The surface in question is a short helix, with its neighboring loops and a bit of strand, on a bacterial DNA polymerase beta domain protein. It offers a tryptophan, prolines and small glycines and alanines, with charged side chains scattered among them.

The target sequence: MTPLLKEARSRLEETLLAAFPDLQGVYLFGSAASGAPREDSDVDLGLLLPPGGLPPDPWKLGETGARLEGILGRPVDLVDLRRADTVFRHQVVSTGRLLLVRDPRAAAEFEMLTLSFYQKLNEERREILEEIRRTGRVLHP

The starting design, a helical minibinder of 81 residues: MKKEKKAKKYYEKLMELLDEYLGKKDKDKAEEIFDEALQSKSWESLIELFSALKDLFKDIDPKIVIKIFRLFRRVFFIVLQ

Structure prediction before any mutation:
């Protein structure tokens, strides 16, 4: 997997930039980013697109995924990171790796904000759990 | 054999989603297009499939469209080996 991604890097970048010209970065996550990826591992890619824009066109995501699958000979999933939930974003940032960097400042900012939101989420959960212990009541949906 | 079973499972899920979101005529059309792409065994034909399906799926929730296309790509990848 790593030699394949290294050799295919320029083709991956070229394909992704043709589809998403304002792409800020690409994270590799999941089994392909692990310490012992299998040769048949899926390639999970997190796309960092500018904040505040429209969600990517699902047809463009599908077409780009298919082109990357042709290049890599592996199944490829593309995820819009800015639309992912806080827990998922933190998992990608903390356990994945930044495969391509187009805007280093944007990537650093995204990672810093992701950590901050995750810590805030954990603080809120701690406060809720402490209230449960104080009142003896389980939280309601 | 395991690959063949897996591809059949993904294809059945794909057909279920088409049944849920398309009328019979549109589902039959989509199935014809998918089957043609699978027979070609070409990544270019998969990409051309995208344009052919766009009008059929234009009123479907984008999240469902992503699921449909992902399932088809999974089937297509197994068929290619």
């Amino acid at each position: 997997m790593t030699p394949l991604l290294k050799e295919a890097r320029s083709r991956l970048e070229e394909t992704l930039l043709a589809a998403f010209p304002d792409l800020q970065g690409v994270y590799l996550f999941g089994s392909a980013a692990s310490g012992a990826p299998r040769e048949d591992s899926d390639v999970d890619l997190g796309l960092l697109l500018p904040p505040g824009g429209l969600p990517p066109d699902p047809w463009k995501l599908g077409e780009t995924g298919a082109r990357l699958e042709g290049i890599l000979g592996r199944p490829v999933d593309l995820v819009d990171l800015r639309r992912a939930d806080t827990v998922f974003r933190h998992q990608v940032v903390s356990t994945g790796r930044l495969l391509l960097v187009r805007d280093p400042r944007a990537a650093a900012e995204f990672e810093m904000l992701t950590l901050s939101f995750y810590q805030k989420l954990n603080e809120e959960r701690r406060e809720i759990l402490e209230e449960i212990r104080r009142t003896g009541r389980v939280l309601h949906p | 054999m395991k690959k063949e079973k897996k591809a059949k499972k993904y294809y059945e899920k794909l057909m279920e989603l088409l049944d849920e979101y398309l009328g019979k005529k549109d589902k039959d059309k989509a199935e014809e297009i998918f089957d043609e792409a699978l027979q070609s065994k070409s990544w270019e034909s998969l990409i051309e499939l995208f344009s052919a399906l766009k009008d059929l799926f234009k009123d479907i929730d984008p999240k469902i469209v992503i699921k449909i296309f992902r399932l088809f790509r999974r089937v297509f990848f197994i068929v290619l080996q």

All structures and binding outcomes here are computed, not measured. Each step makes one mutation in the binder and compares it with the baseline, the best design so far. The starting design has no reliable predicted placement on the target, so we begin without knowing what its residues touch.

The first step is F77M, which trades an aromatic ring in the binder's fourth helix for a flexible chain. Taken on its own, it is predicted to disfavor binding. The variant has no dependable pose either, so contacts cannot explain the result.

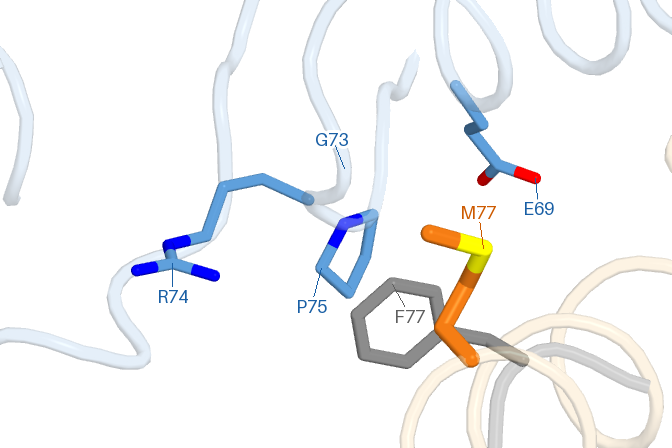
F77M near target E69, G73, R74 and P75, with the old side chain in gray, the new one in orange and target residues in blue. In every panel, a dashed line is a polar contact in that particular model; the text counts only contacts that most of the models share.

R73A strips a long, positive side chain from the same helix. With it, the binder is expected to hold the target less tightly. Placement stays uncertain, and we cannot point to a lost partner.

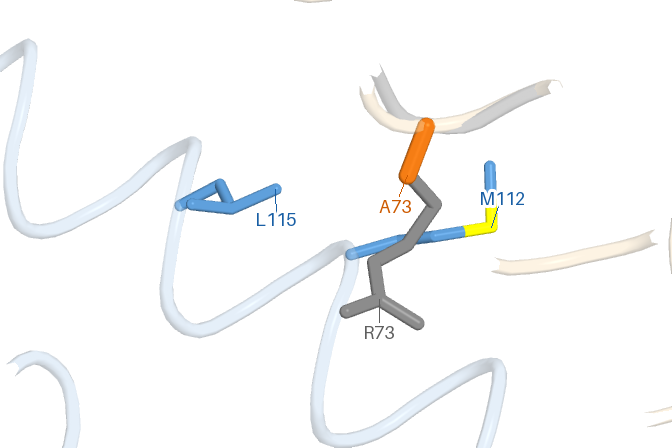
R73A near target M112 and L115, with the old binder overlaid on the new pose.

F50Y adds a hydroxyl to a ring in the third helix. For this variant, predicted affinity falls relative to the baseline. No clear pose emerges to show where the hydroxyl would go.

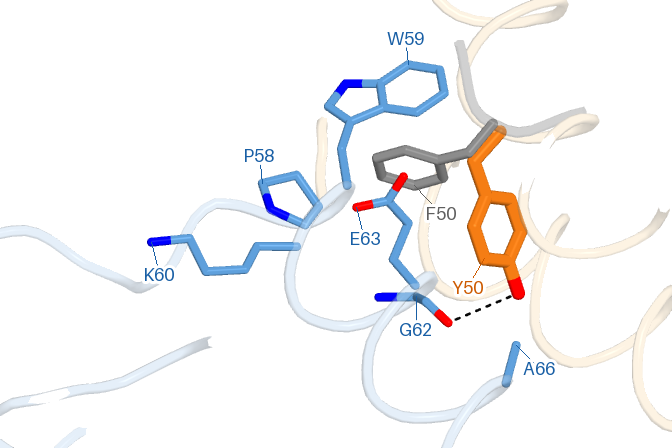
F50Y beside target W59, G62, E63 and A66.

F57Y makes the same swap farther along that helix. On its own, it appears to disfavor binding in the model, and the docking remains unresolved.

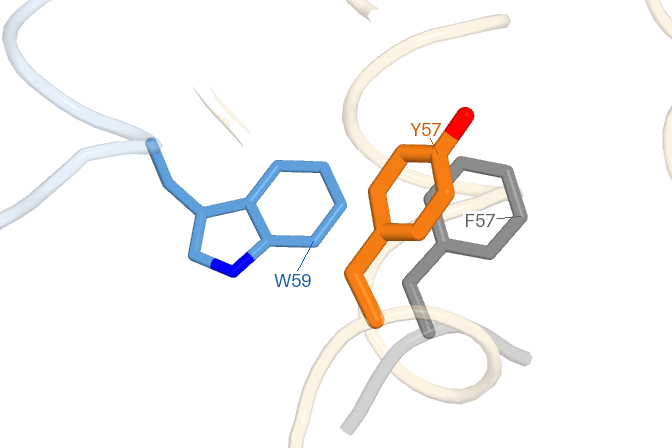
F57Y beside target W59.

F57P replaces that ring with proline. The binder is predicted to bind less tightly, again without a settled position. Proline may disturb the helix, but tyrosine also loses here, so phenylalanine itself may matter.

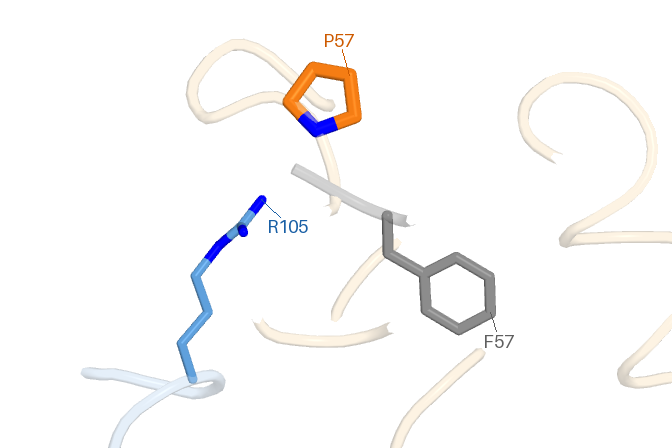
F57P near target R105, with the old binder overlaid on the new pose.

R74V puts a short, branched hydrophobe in place of a fourth-helix arginine. Computed affinity drops. Lost charge or valine's weaker taste for helices could be responsible, but there is no trustworthy interface to check.

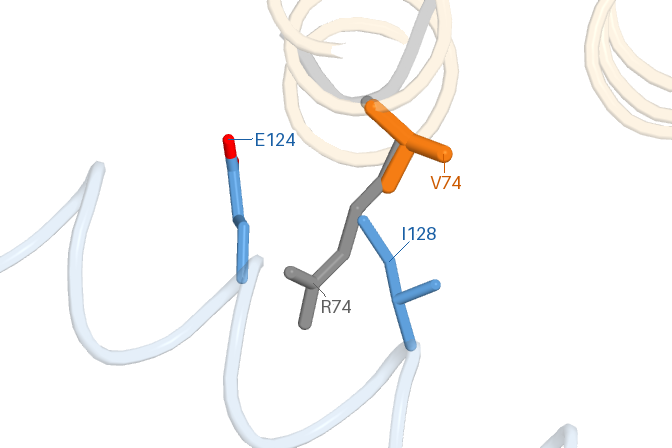
R74V near target E124 and I128, with the old binder overlaid on the new pose.

F50Q exchanges the third-helix ring for a polar amide. Alone, it is predicted to work against binding, and the binder remains unplaced. Both replacements at 50 add polarity, which suggests the position prefers a nonpolar group.

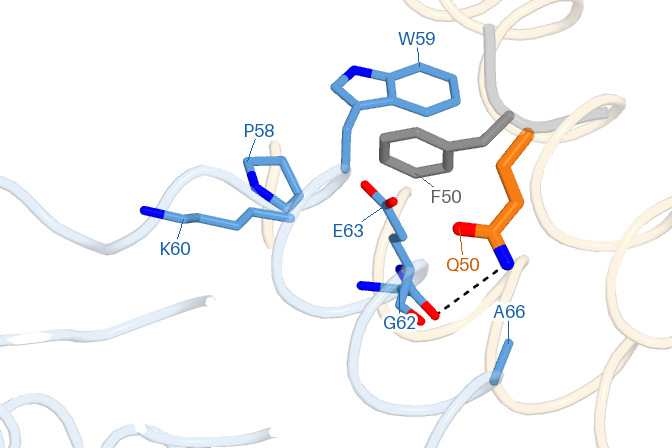
F50Q beside target W59, G62, E63 and A66.

L46I, also in the third helix, keeps the side chain's size and moves its branch toward the backbone. The modelled binding is weaker. The pose is too uncertain to say why.

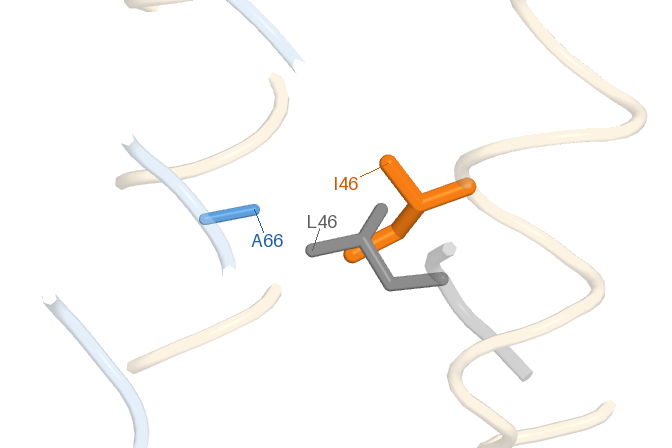
L46I near target A66.

R73Y tries an aromatic ring in place of the arginine at 73. Predicted affinity falls below the baseline, and no convincing binding mode appears.

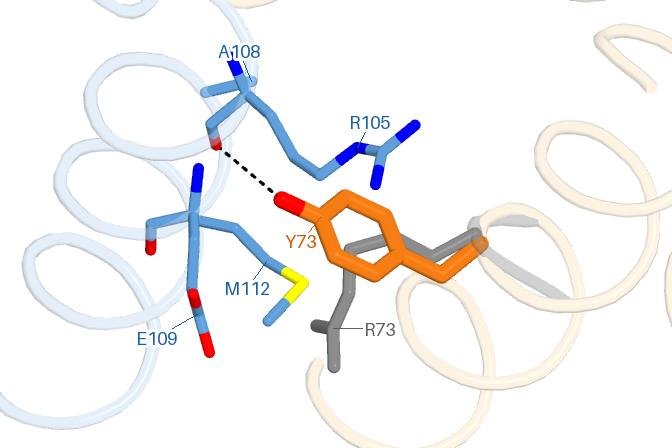
R73Y near target R105, A108, E109 and M112, with the old binder overlaid on the new pose.

V65W puts the largest side chain where the fourth helix has a small one. By itself, it is computed to disfavor binding. Crowding is possible, though no firm pose is available to confirm it.

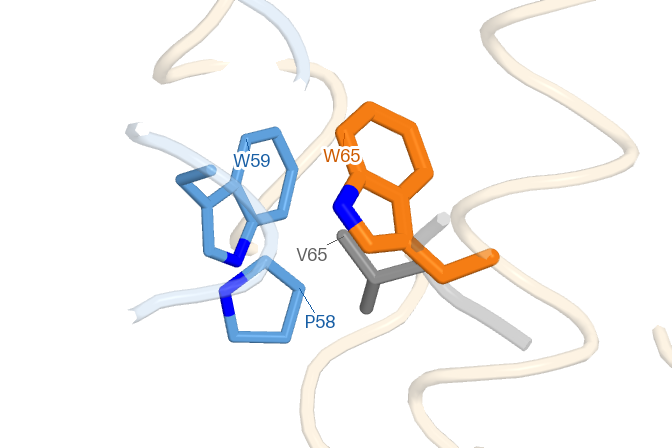
V65W beside target P58 and W59.

R73Q keeps position 73 long and polar but makes it neutral. The binder is expected to bind less tightly and still has no clear placement. Alanine, tyrosine and glutamine all give up the positive charge, a plausible common cause.

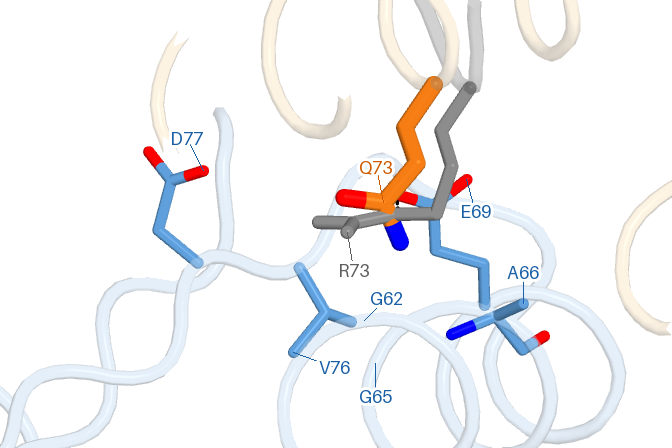
R73Q near target G65, A66, E69, V76 and D77.

I66N replaces a fourth-helix isoleucine, whose contacts are likewise unknown, with a small polar amide. Predicted affinity rises sharply, and this becomes the new baseline. The binder now has a defined pose, with N66 resting against target P58. That contact hardly explains so large a gain. Perhaps isoleucine fits poorly here or favors competing arrangements.

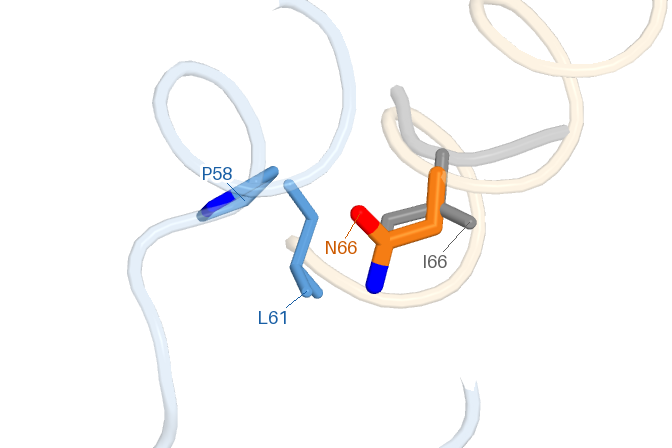
I66N beside target P58 and L61.

K67E reverses the charge next door, at a lysine that makes no consistent contact with the target. Taken on its own, it is predicted to disfavor binding strongly. E67 finds no partner either, but contacts disappear elsewhere: binder F50 loses its backbone hydrogen bond with target W59, V65 leaves W59, and F69 leaves target P58. The effect seems indirect, possibly because added negative charge suits a patch carrying target D57, E63, E69 and D77 poorly.

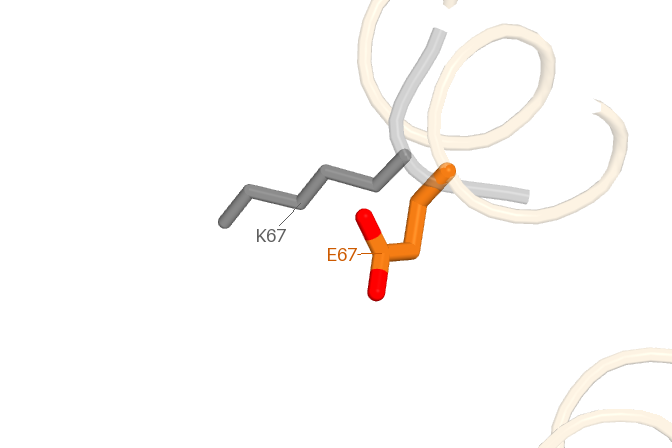
K67E, with no target residue close enough to draw.

D35Q neutralizes an aspartate in the second helix, which also has no lasting contact with the target. With it, the binder is predicted to bind more tightly, so it joins I66N in the baseline. Q35 stays out of the interface, and contacts offer no explanation. Less negative charge may help, or glutamine may simply steady the helix.

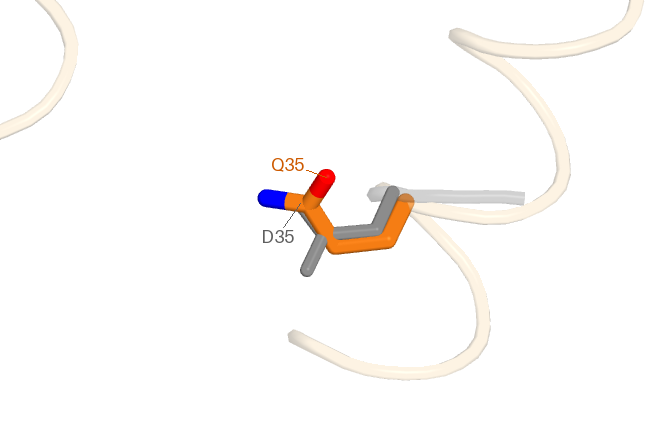
D35Q, with no target residue within drawing range.

P62D changes a fourth-helix proline that sits against target P58. For this variant, computed affinity falls steeply, and the baseline stands. D62 still touches P58, so keeping a contact is not enough. A carboxylate is probably a poor partner for that nonpolar ring, especially with target D57 adjacent, and proline's rigidity may be missed too.

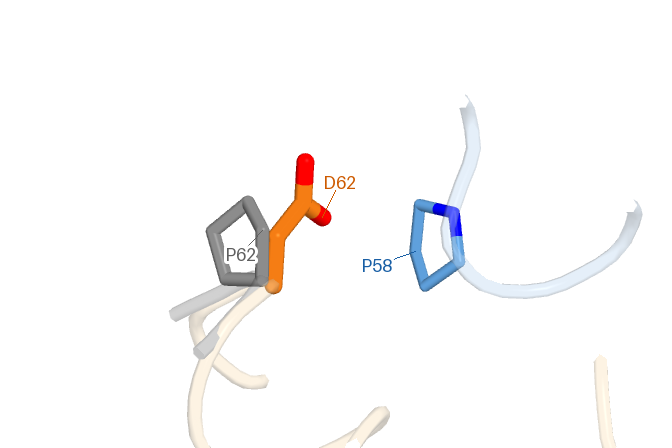
P62D beside target P58.

K54R alters a third-helix lysine that lies against target W59. On its own, it is predicted to favor binding, and it is carried forward. R54 keeps the contact with W59 and adds a salt bridge to target D57. Arginine's broad, flat tip likely lets it reach the acid while staying against the ring.

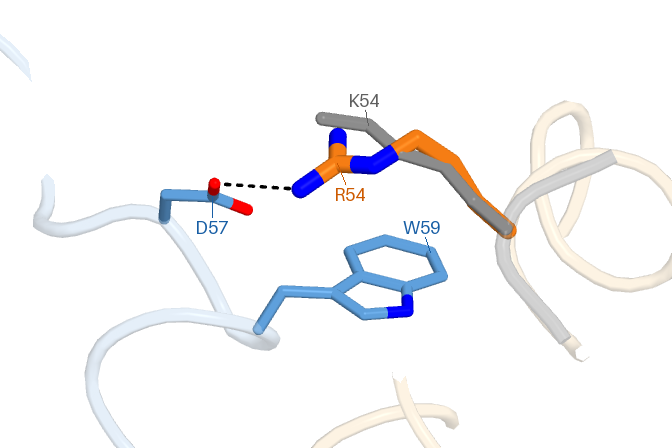
K54R beside target D57 and W59.

The best design is therefore D35Q/K54R/I66N. It has a confidently modelled interface and is predicted to bind far better than the starting design.

Its sequence: MKKEKKAKKYYEKLMELLDEYLGKKDKDKAEEIFQEALQSKSWESLIELFSALRDLFKDIDPKIVNKIFRLFRRVFFIVLQ

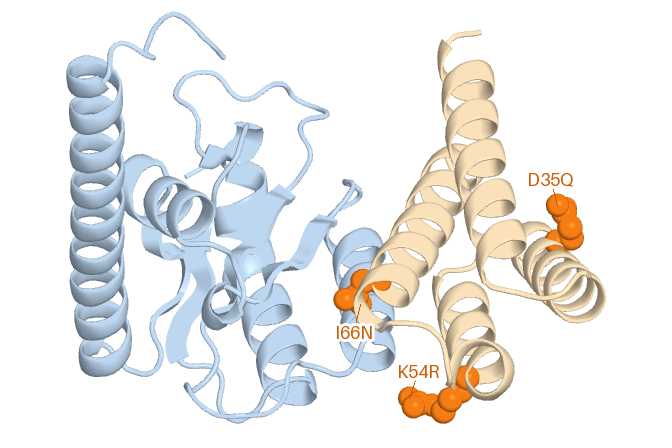
The final complex, with the target in pale blue, the binder in pale orange and the mutated side chains as orange spheres.

What the predictions favor is a binder whose third and fourth helices cover the target's nonpolar spots and meet its acids with arginine. Target P58 and W59 gather a largely hydrophobic cluster: binder V65 and F69 touch both, P62 and the small, polar N66 meet P58, and F57 meets W59. Along the target helix, binder F50 covers G62 and E63 and makes the backbone hydrogen bond with W59, I47 lies on E63, A66 and R67, and W43 on A66, E69 and G70. Binder F77 rests on the target's G73, R74 and P75 loop.

The charged contacts call for long, positive side chains. Binder R54 pairs with target D57, and R70 with D77. Binder R73 and R74 each form salt bridges with E69 and D77 and a hydrogen bond to the backbone of V76.

The predictions argue most strongly against acids at binder positions 62 and 67 and against isoleucine at 66, and they prefer glutamine to aspartate at 35. They also discourage replacing the phenylalanines at 50, 57 and 77 or the arginines at 73 and 74, putting tryptophan at 65, or isoleucine at 46. Those warnings come from designs without a reliable pose, so they are less certain. The favored binder keeps nonpolar side chains over the target's rings and small residues, with positive charge at either end of the patch.